# Interface chemistry of a nanobody designed against a nucleotidyl transferase domain protein

The target is a polymerase nucleotidyl transferase domain-containing protein from Candidatus Collierbacteria.

Target sequence: MVKKTIKPNILKLVKQYGQLVKHKWPVDQVILFGSQAKGTTHEWSDIDICIVSPQFGKDFFDEKSQLRRLTDKISSKIEPTPMNPIALQSKYNTLSTEIRKYGIEVKI

Starting nanobody (VHH), numbered sequentially along the chain: EVQLVESGGGLVQAGGSLGLSCSASGLILGEAKDGWYRQAPGKQREFVARIYTDGSTAYADTVKGRFTISRDNAKNTVYLQMNSLKPEDTAVYYCSSLVNIPNLYWGQGTLVTVSS

Modelled complex:
Amino acid sequence: MVKKTIKPNILKLVKQYGQLVKHKWPVDQVILFGSQAKGTTHEWSDIDICIVSPQFGKDFFDEKSQLRRLTDKISSKIEPTPMNPIALQSKYNTLSTEIRKYGIEVKI
Amino acid sequence: EVQLVESGGGLVQAGGSLGLSCSASGLILGEAKDGWYRQAPGKQREFVARIYTDGSTAYADTVKGRFTISRDNAKNTVYLQMNSLKPEDTAVYYCSSLVNIPNLYWGQGTLVTVSS
Repeated sequence: MVKKTIKPNILKLVKQYGQLVKHKWPVDQVILFGSQAKGTTHEWSDIDICIVSPQFGKDFFDEKSQLRRLTDKISSKIEPTPMNPIALQSKYNTLSTEIRKYGIEVKI
Repeated sequence: EVQLVESGGGLVQAGGSLGLSCSASGLILGEAKDGWYRQAPGKQREFVARIYTDGSTAYADTVKGRFTISRDNAKNTVYLQMNSLKPEDTAVYYCSSLVNIPNLYWGQGTLVTVSS
């Protein structure tokens, strides 16, 4: 069995979403994390996506809200998280620790 | 080991221009998301410009139209051309390179002082 943790249709949705986000913000990275990245998905699993942009980090809740509004055009299962690339390096950020261990960058 | 080395900083009059360069060893800039940040005294480091592997660019609103980022892949060097400089552009300018999850590398910085 090929050691792939991302199903092709999930990958397609993530790429479509990433391209949509790029119309509004510069995007450094799109990173799949959570159950989809770990291969522990079940029927109701969300698609956890970290959107890394140098312009995020000013107002997390506003940025997350704007990212969530874009999911309506792609899939309601997408749970986006805005991230600043500097914060992603932090040893004290729980999300950056998970992404370092299990995250999968999706090229868009 | 990765090293990023900035050069070109100095003192310049308001309205003037200055070009910065960043040379890299231990990584290939054209395969990374390369950029410039700056830090004024007592302030947090802020984004200035990014150049992506496909050559597309992004700028902070405060510098858009005045600064231009570019890359010479043959020399493994990234540049920042700064025009119409203002005193508020005074800062230490840092080269950055985002290679993979989550490696963001930094240079030592070069000081730019814009006098009124």

All structures and binding outcomes described here are computational predictions, and none has been measured.

## 1. Y52D

The edit Y52D, in the binder's CDR2, is predicted to be very harmful. In the starting design, Y52 lies against target P26, V27 and D28 and forms a hydrogen bond with D28. With aspartate there, the model finds no reliable binding arrangement. The edit removes a broad aromatic surface and brings a negative charge toward an acidic residue, and either could account for the loss. The starting design remains the current lead.

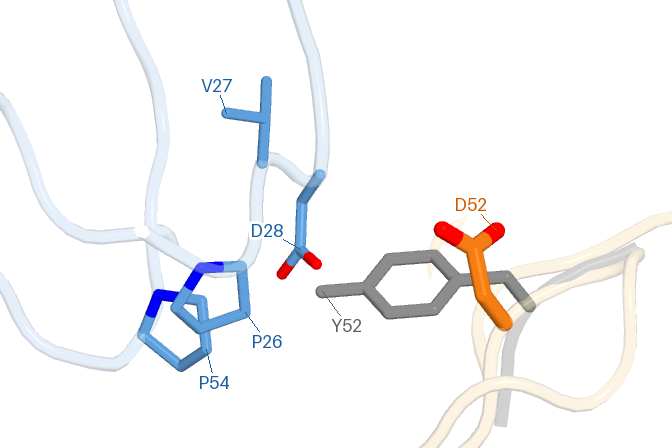
Y52D beside target P26, V27, D28 and P54, with the old side chain in gray, the new one in orange and target residues in blue. Here and below, any dashes link polar atoms that lie close in one sampled model; some don't hold up in repeat predictions, and the text doesn't count them.

## 2. L104I

In CDR3, L104I is predicted to be harmless but brings no gain. Leucine and isoleucine both rest on the helical target residues P85, I86 and Q89, so this patch appears to accept either branching pattern in a hydrophobic side chain of this size. The edit is not kept.

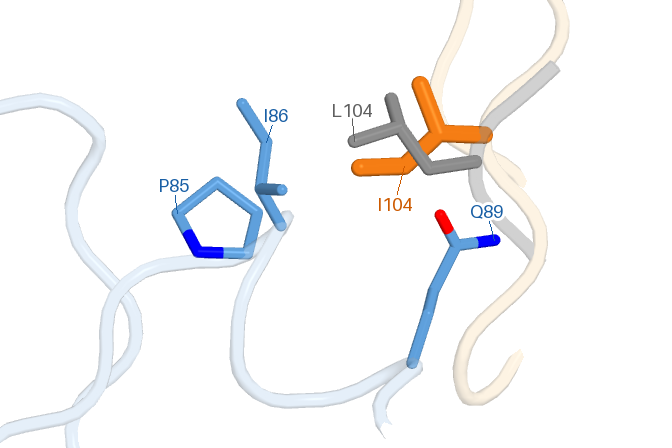
L104I with target P85, I86 and Q89.

## 3. K33Y

The CDR1 mutant K33Y is far less likely to bind, by the model. Binder K33 forms a salt bridge with E105 in a target loop, whereas the tyrosine mutant cannot be placed on the target with confidence. A neutral, rigid ring probably cannot stand in for a flexible side chain carrying a positive charge. K33 stays.

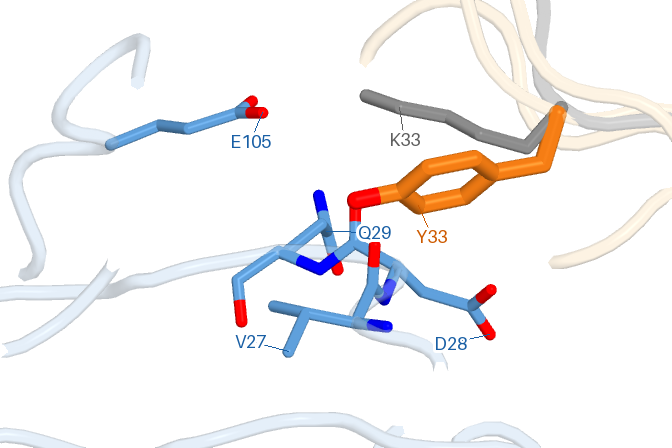
K33Y laid onto the earlier design's pose, near target V27, D28, Q29 and E105.

## 4. P102V

P102V, in CDR3, leaves predicted binding essentially unchanged. Valine leans on target R100 as proline does. Nearby, binder I101 gains a backbone hydrogen bond to target Q89 and a contact with target G103, while binder L104 loses touch with target P85. These shifts may offset one another, and the current lead keeps its proline.

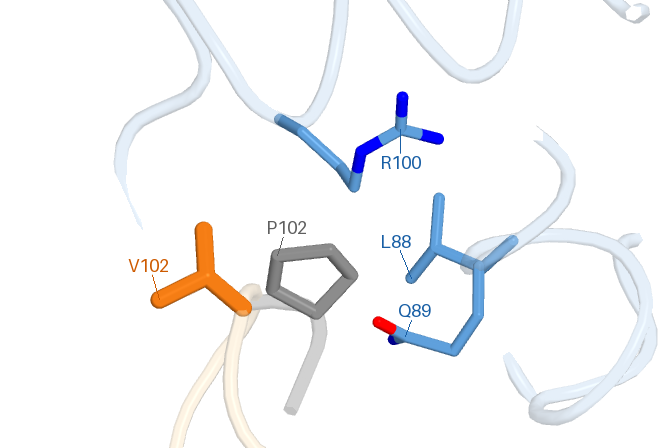
P102V with target L88, Q89 and R100.

## 5. L98R

A large predicted loss follows from L98R in CDR3. The leucine sits against D28 and Q29 on a target strand, and the arginine mutant yields no dependable complex. Although a positive charge might seem suited to target D28, that residue already pairs with binder R50. Another long, charged side chain may simply crowd the site. The edit is discarded.

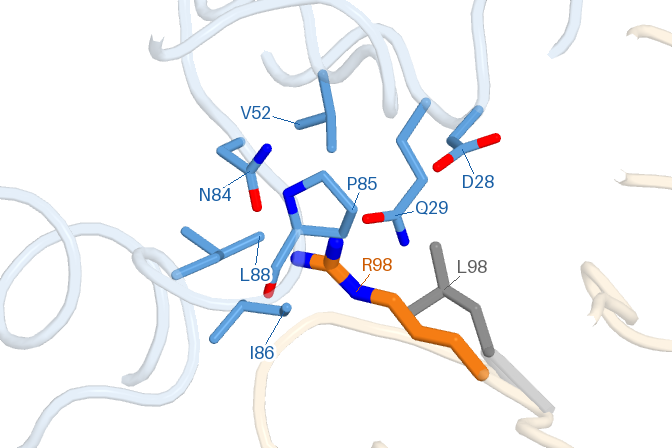
L98R superimposed on the earlier design's pose, among target residues including D28, Q29, P85 and I86.

## 6. L104E

The CDR3 edit L104E is predicted to be strongly harmful. Leucine covers target P85, I86 and Q89, but with glutamate the model no longer settles on a binding mode. Since isoleucine is tolerated here, the likely problem is the cost of placing a charge against a largely nonpolar patch. Binder L104 is retained.

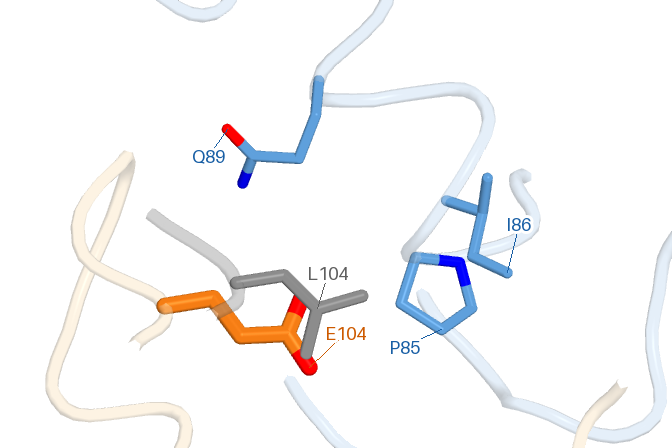
L104E beside target P85, I86 and Q89.

## 7. P102T

With P102T in CDR3, the nanobody is more likely to bind, by the model. Threonine preserves the contact that proline makes with target R100. Backbone hydrogen bonds appear between binder N100 and target Q29 and between binder I101 and target Q89, while binder L104 loses target P85.

Replacing proline may let the loop settle differently. However, P102V also gains the Q89 bond without benefit, so the Q29 bond or threonine's polarity is the more plausible source of the gain. This mutant becomes the current lead.

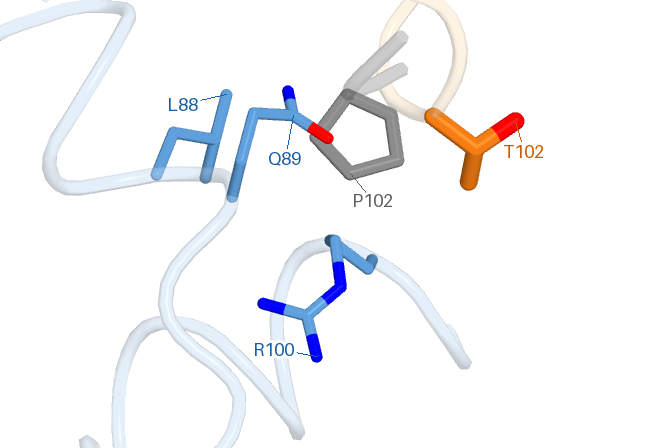
P102T with target L88, Q89 and R100.

## 8. R50D

Reversing a CDR2 charge with R50D produces a large predicted loss. In the current lead, binder R50 makes a salt bridge with target D28, while the mutant has no trustworthy placement. Aspartate would remove that attraction and set like charges near each other, which probably explains the result. The current lead is unchanged.

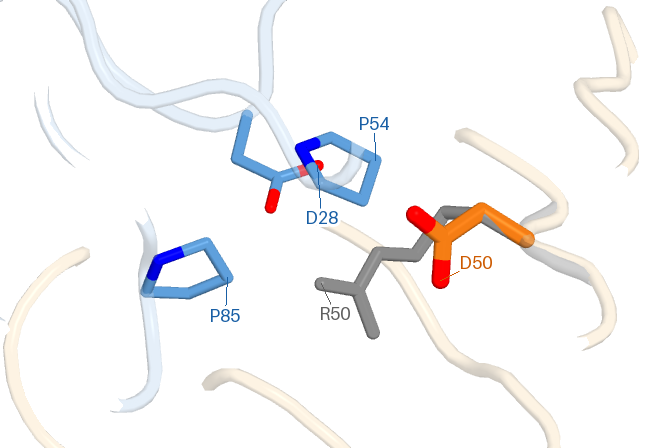
R50D laid onto the earlier design's pose, with target D28, P54 and P85.

## 9. I101V

I101V, in CDR3, is predicted to be very harmful. Binder I101 nestles among target I31, I99, R100, G103 and E105. Valine keeps target I31 and R100, along with the backbone hydrogen bond to target Q89, but no longer reaches the others. It is only a methylene group smaller, which suggests that this site rewards being filled closely. Isoleucine is kept.

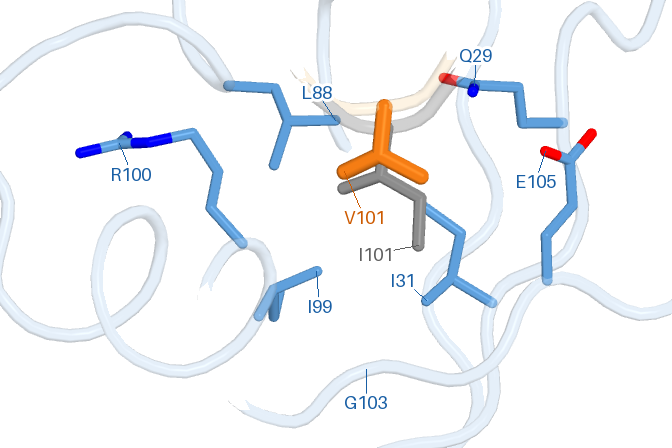
I101V among target residues including I31, I99, R100, G103 and E105.

## 10. R50Y

The CDR2 edit R50Y makes binding much less likely, by the model. Arginine's salt bridge to target D28 is removed, and no convincing complex emerges. Because neutral tyrosine fares badly as well as aspartate, repulsion alone cannot explain this position, and the positive charge and reach of arginine appear to matter. R50 remains.

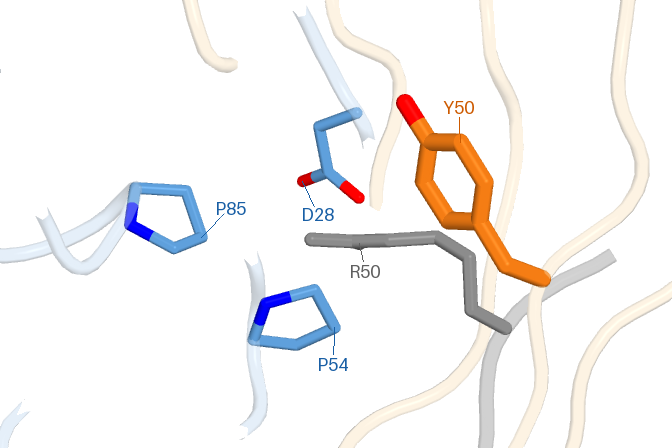
R50Y beside target D28, P54 and P85.

## 11. L98A

Shortening a CDR3 side chain with L98A gives a predicted loss. Leucine touches target D28 and Q29, whereas alanine makes no persistent contact with the target. Taken with L98R, this suggests that the position needs enough nonpolar bulk to meet the strand, although a small residue costs less than a long, charged one. The edit is dropped.

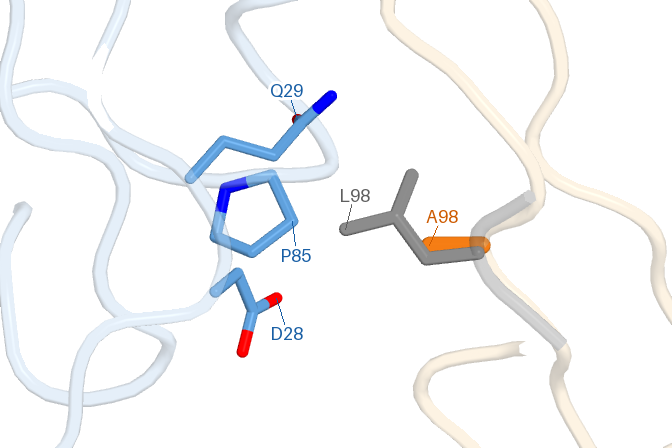
L98A with target D28, Q29 and P85.

## 12. Y59R/L98Y

The mutant Y59R/L98Y alters CDR2 and CDR3 together and is far less likely to bind, by the model. Binder Y59 has a backbone hydrogen bond to target Q55, which R59 only grazes. Binder Y98 retains leucine's contacts with target D28 and Q29 and adds a hydrogen bond to D28. The weakened Q55 contact or the bulk of the new ring could be responsible, but neither edit is tested alone. Neither is carried forward.

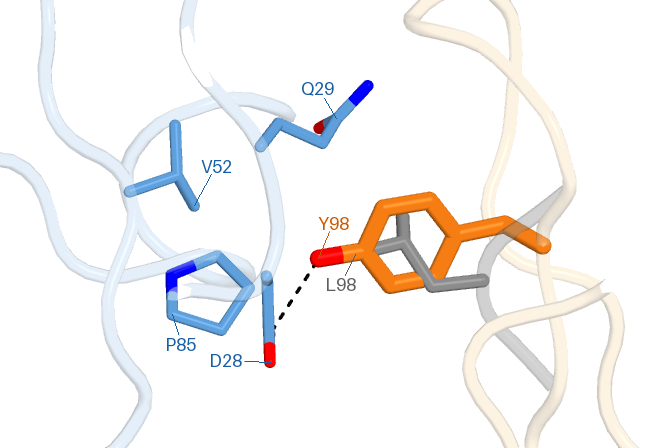
The L98Y edit with target D28, Q29, V52 and P85.

## 13. I101S

For I101S in CDR3, the prediction is a large loss. Isoleucine fills the space bounded by target I31, I99, R100, G103 and E105, and with serine the nanobody's position becomes uncertain. As with valine, the probable cause is lost hydrophobic packing, which a small polar side chain cannot supply. The current lead stands.

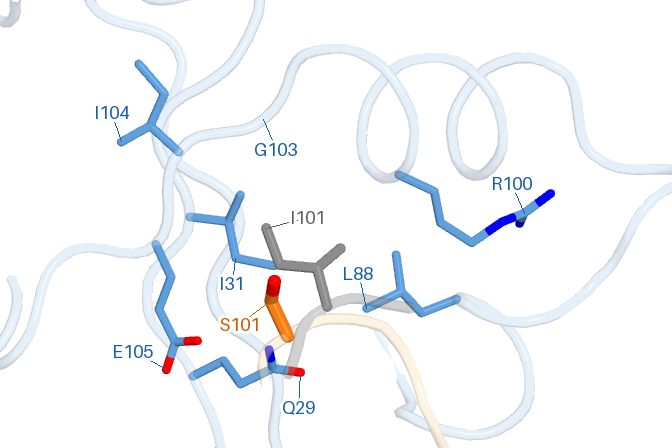
I101S among target residues including I31, R100, G103, I104 and E105.

## 14. N100S/T102Q

The paired CDR3 edits N100S/T102Q are predicted to be helpful. Binder S100 maintains the backbone hydrogen bond to target Q29 seen with asparagine. At binder position 102, threonine's packing against target R100 gives way to a hydrogen bond from glutamine to that residue's backbone.

Glutamine's longer, amide-tipped side chain is well suited to reaching a main-chain partner. This is a plausible source of the gain, although the edits arrive together and the credit cannot be divided. Both pass into the current lead.

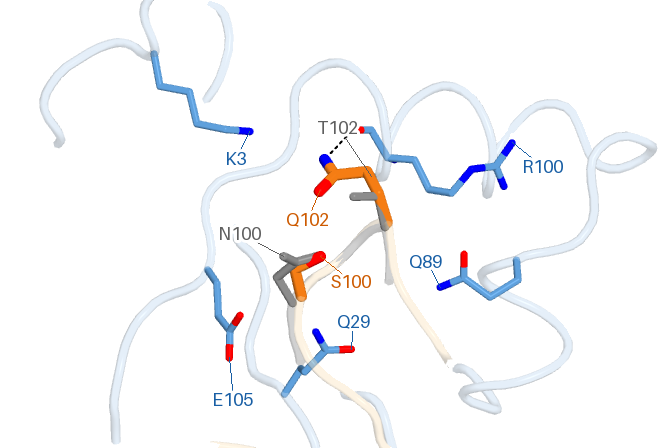
N100S/T102Q with target K3, Q29, Q89, R100 and E105.

## 15. L98H/I101V

Combining L98H/I101V in CDR3 results in a large predicted loss. Histidine gives up leucine's contact with target D28, touches target Q29 and P85, and hydrogen bonds to Q29. Binder K33 also comes to rest on target D28. Meanwhile, valine loses isoleucine's contacts with target G103, I104 and E105.

I101V alone is very harmful in the prediction for mutant 9, so it may be sufficient to explain this result, leaving the effect of histidine unresolved. Both edits are set aside.

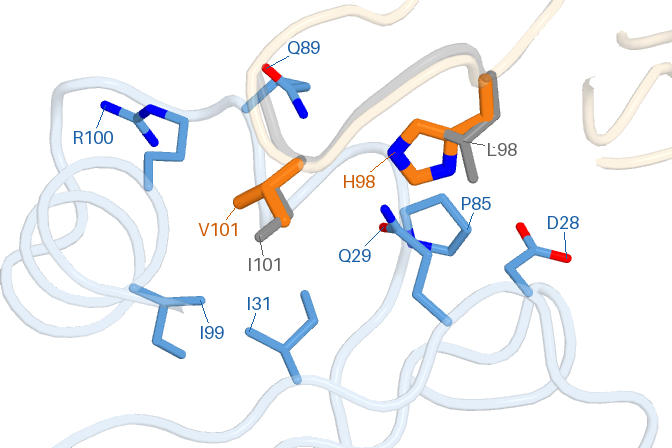
L98H/I101V with target residues including D28, Q29, I31, P85, I99 and R100.

## 16. Q102P

Q102P restores the starting residue at this CDR3 position and is predicted to be strongly harmful. Glutamine's hydrogen bond to the backbone of target R100 disappears. Proline instead lies against target L88, Q89 and R100 and forms a backbone hydrogen bond to Q89, while binder I101 loses its own bond to that residue.

The rigid ring may hold the loop in a less favorable shape, for which the added packing does not compensate. Glutamine, preferred to proline alongside binder S100, is retained.

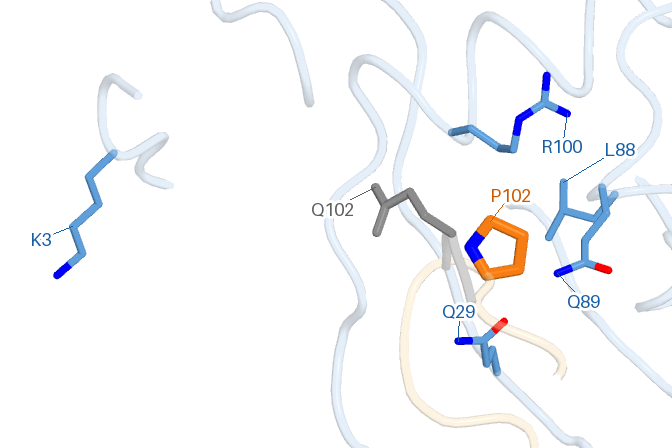
Q102P with target K3, Q29, L88, Q89 and R100.

## 17. N103Y

The CDR3 mutant N103Y is less likely to bind, by the model. Both asparagine and tyrosine make only glancing contact with target Q89, so the contacts do not explain the loss. The current lead keeps N103.

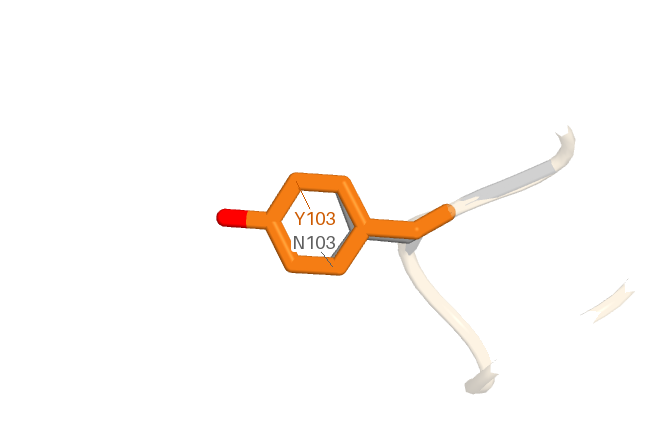
N103Y, with no target residue close enough to be drawn.

## 18. L98I

A predicted gain comes from L98I in CDR3. Isoleucine keeps leucine's contacts with target D28 and Q29 and also meets target P85. The side chains have the same size, but branching closer to the backbone apparently lets isoleucine fit between the strand and the helix. Given the losses with alanine and arginine, a medium-sized hydrophobic residue seems to suit this space. L98I joins the current lead.

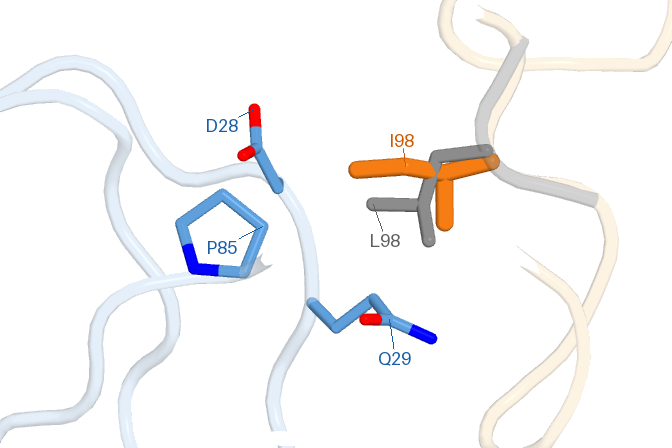
L98I with target D28, Q29 and P85.

## 19. K33E

The CDR1 charge reversal K33E is predicted to be very harmful. Binder K33 pairs with target E105 while also lying near the like charge of target K107. Glutamate might in principle favor K107, but the model cannot dock this mutant reliably. Together with K33Y, the result suggests that attraction to E105 outweighs any repulsion from K107. The edit is not adopted.

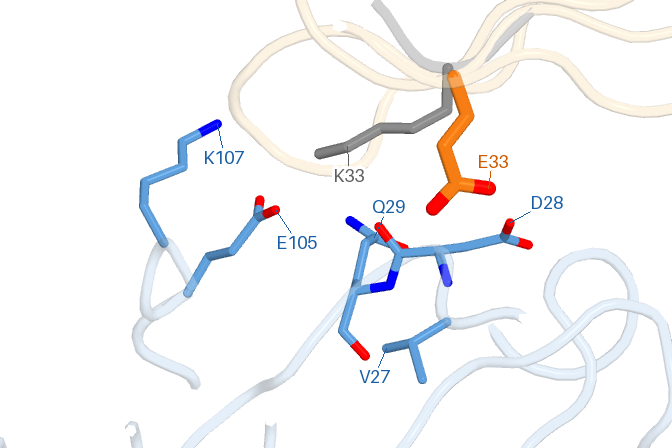
K33E laid onto the earlier design's pose, near target V27, D28, Q29, E105 and K107.

## The resulting design and the target's preferences

The best design overall is mutant 18, which is far more likely to bind than the starting nanobody, by the model. It differs from the start by L98I/N100S/P102Q, all in CDR3, with position 102 reaching glutamine by way of threonine.

Final sequence: EVQLVESGGGLVQAGGSLGLSCSASGLILGEAKDGWYRQAPGKQREFVARIYTDGSTAYADTVKGRFTISRDNAKNTVYLQMNSLKPEDTAVYYCSSIVSIQNLYWGQGTLVTVSS

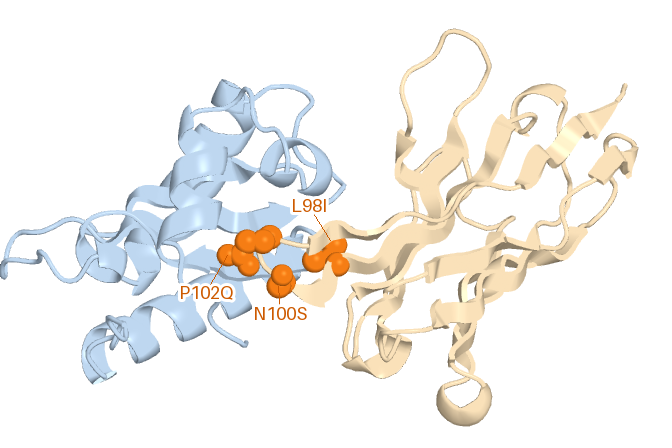
The whole final complex, with the target in pale blue, the binder in pale orange and the side chains of L98I/N100S/P102Q as orange spheres.

The predictions favor a binder that meets the target's acidic residues with positive charges: lysine at position 33 for target E105 and arginine at position 50 for target D28. They also favor tyrosine at position 52, which covers target P26, V27 and D28 and hydrogen bonds to D28. Supporting contacts, not tested by any edit, come from binder Y37 and W106 on target I86, binder F47 on target P54, and binder A58 on target P26.

In CDR3, the predictions favor closely fitted hydrophobic side chains. Binder position 101 does best with isoleucine, reaching from target I31 to the loop at G103 to E105. Position 98 prefers isoleucine against target D28, Q29 and P85, and position 104 accepts leucine or isoleucine over target I86 and Q89. Between these anchors, the favored loop carries S100 and Q102, with backbone hydrogen bonds to target Q29 and Q89 and a bond from glutamine to the main chain of target R100.

The same predictions argue against removing or reversing the binder's charges at 33 and 50, placing acidic residues at 52 or 104, shortening I101, putting alanine or arginine at 98, returning proline to 102, or introducing tyrosine at 103.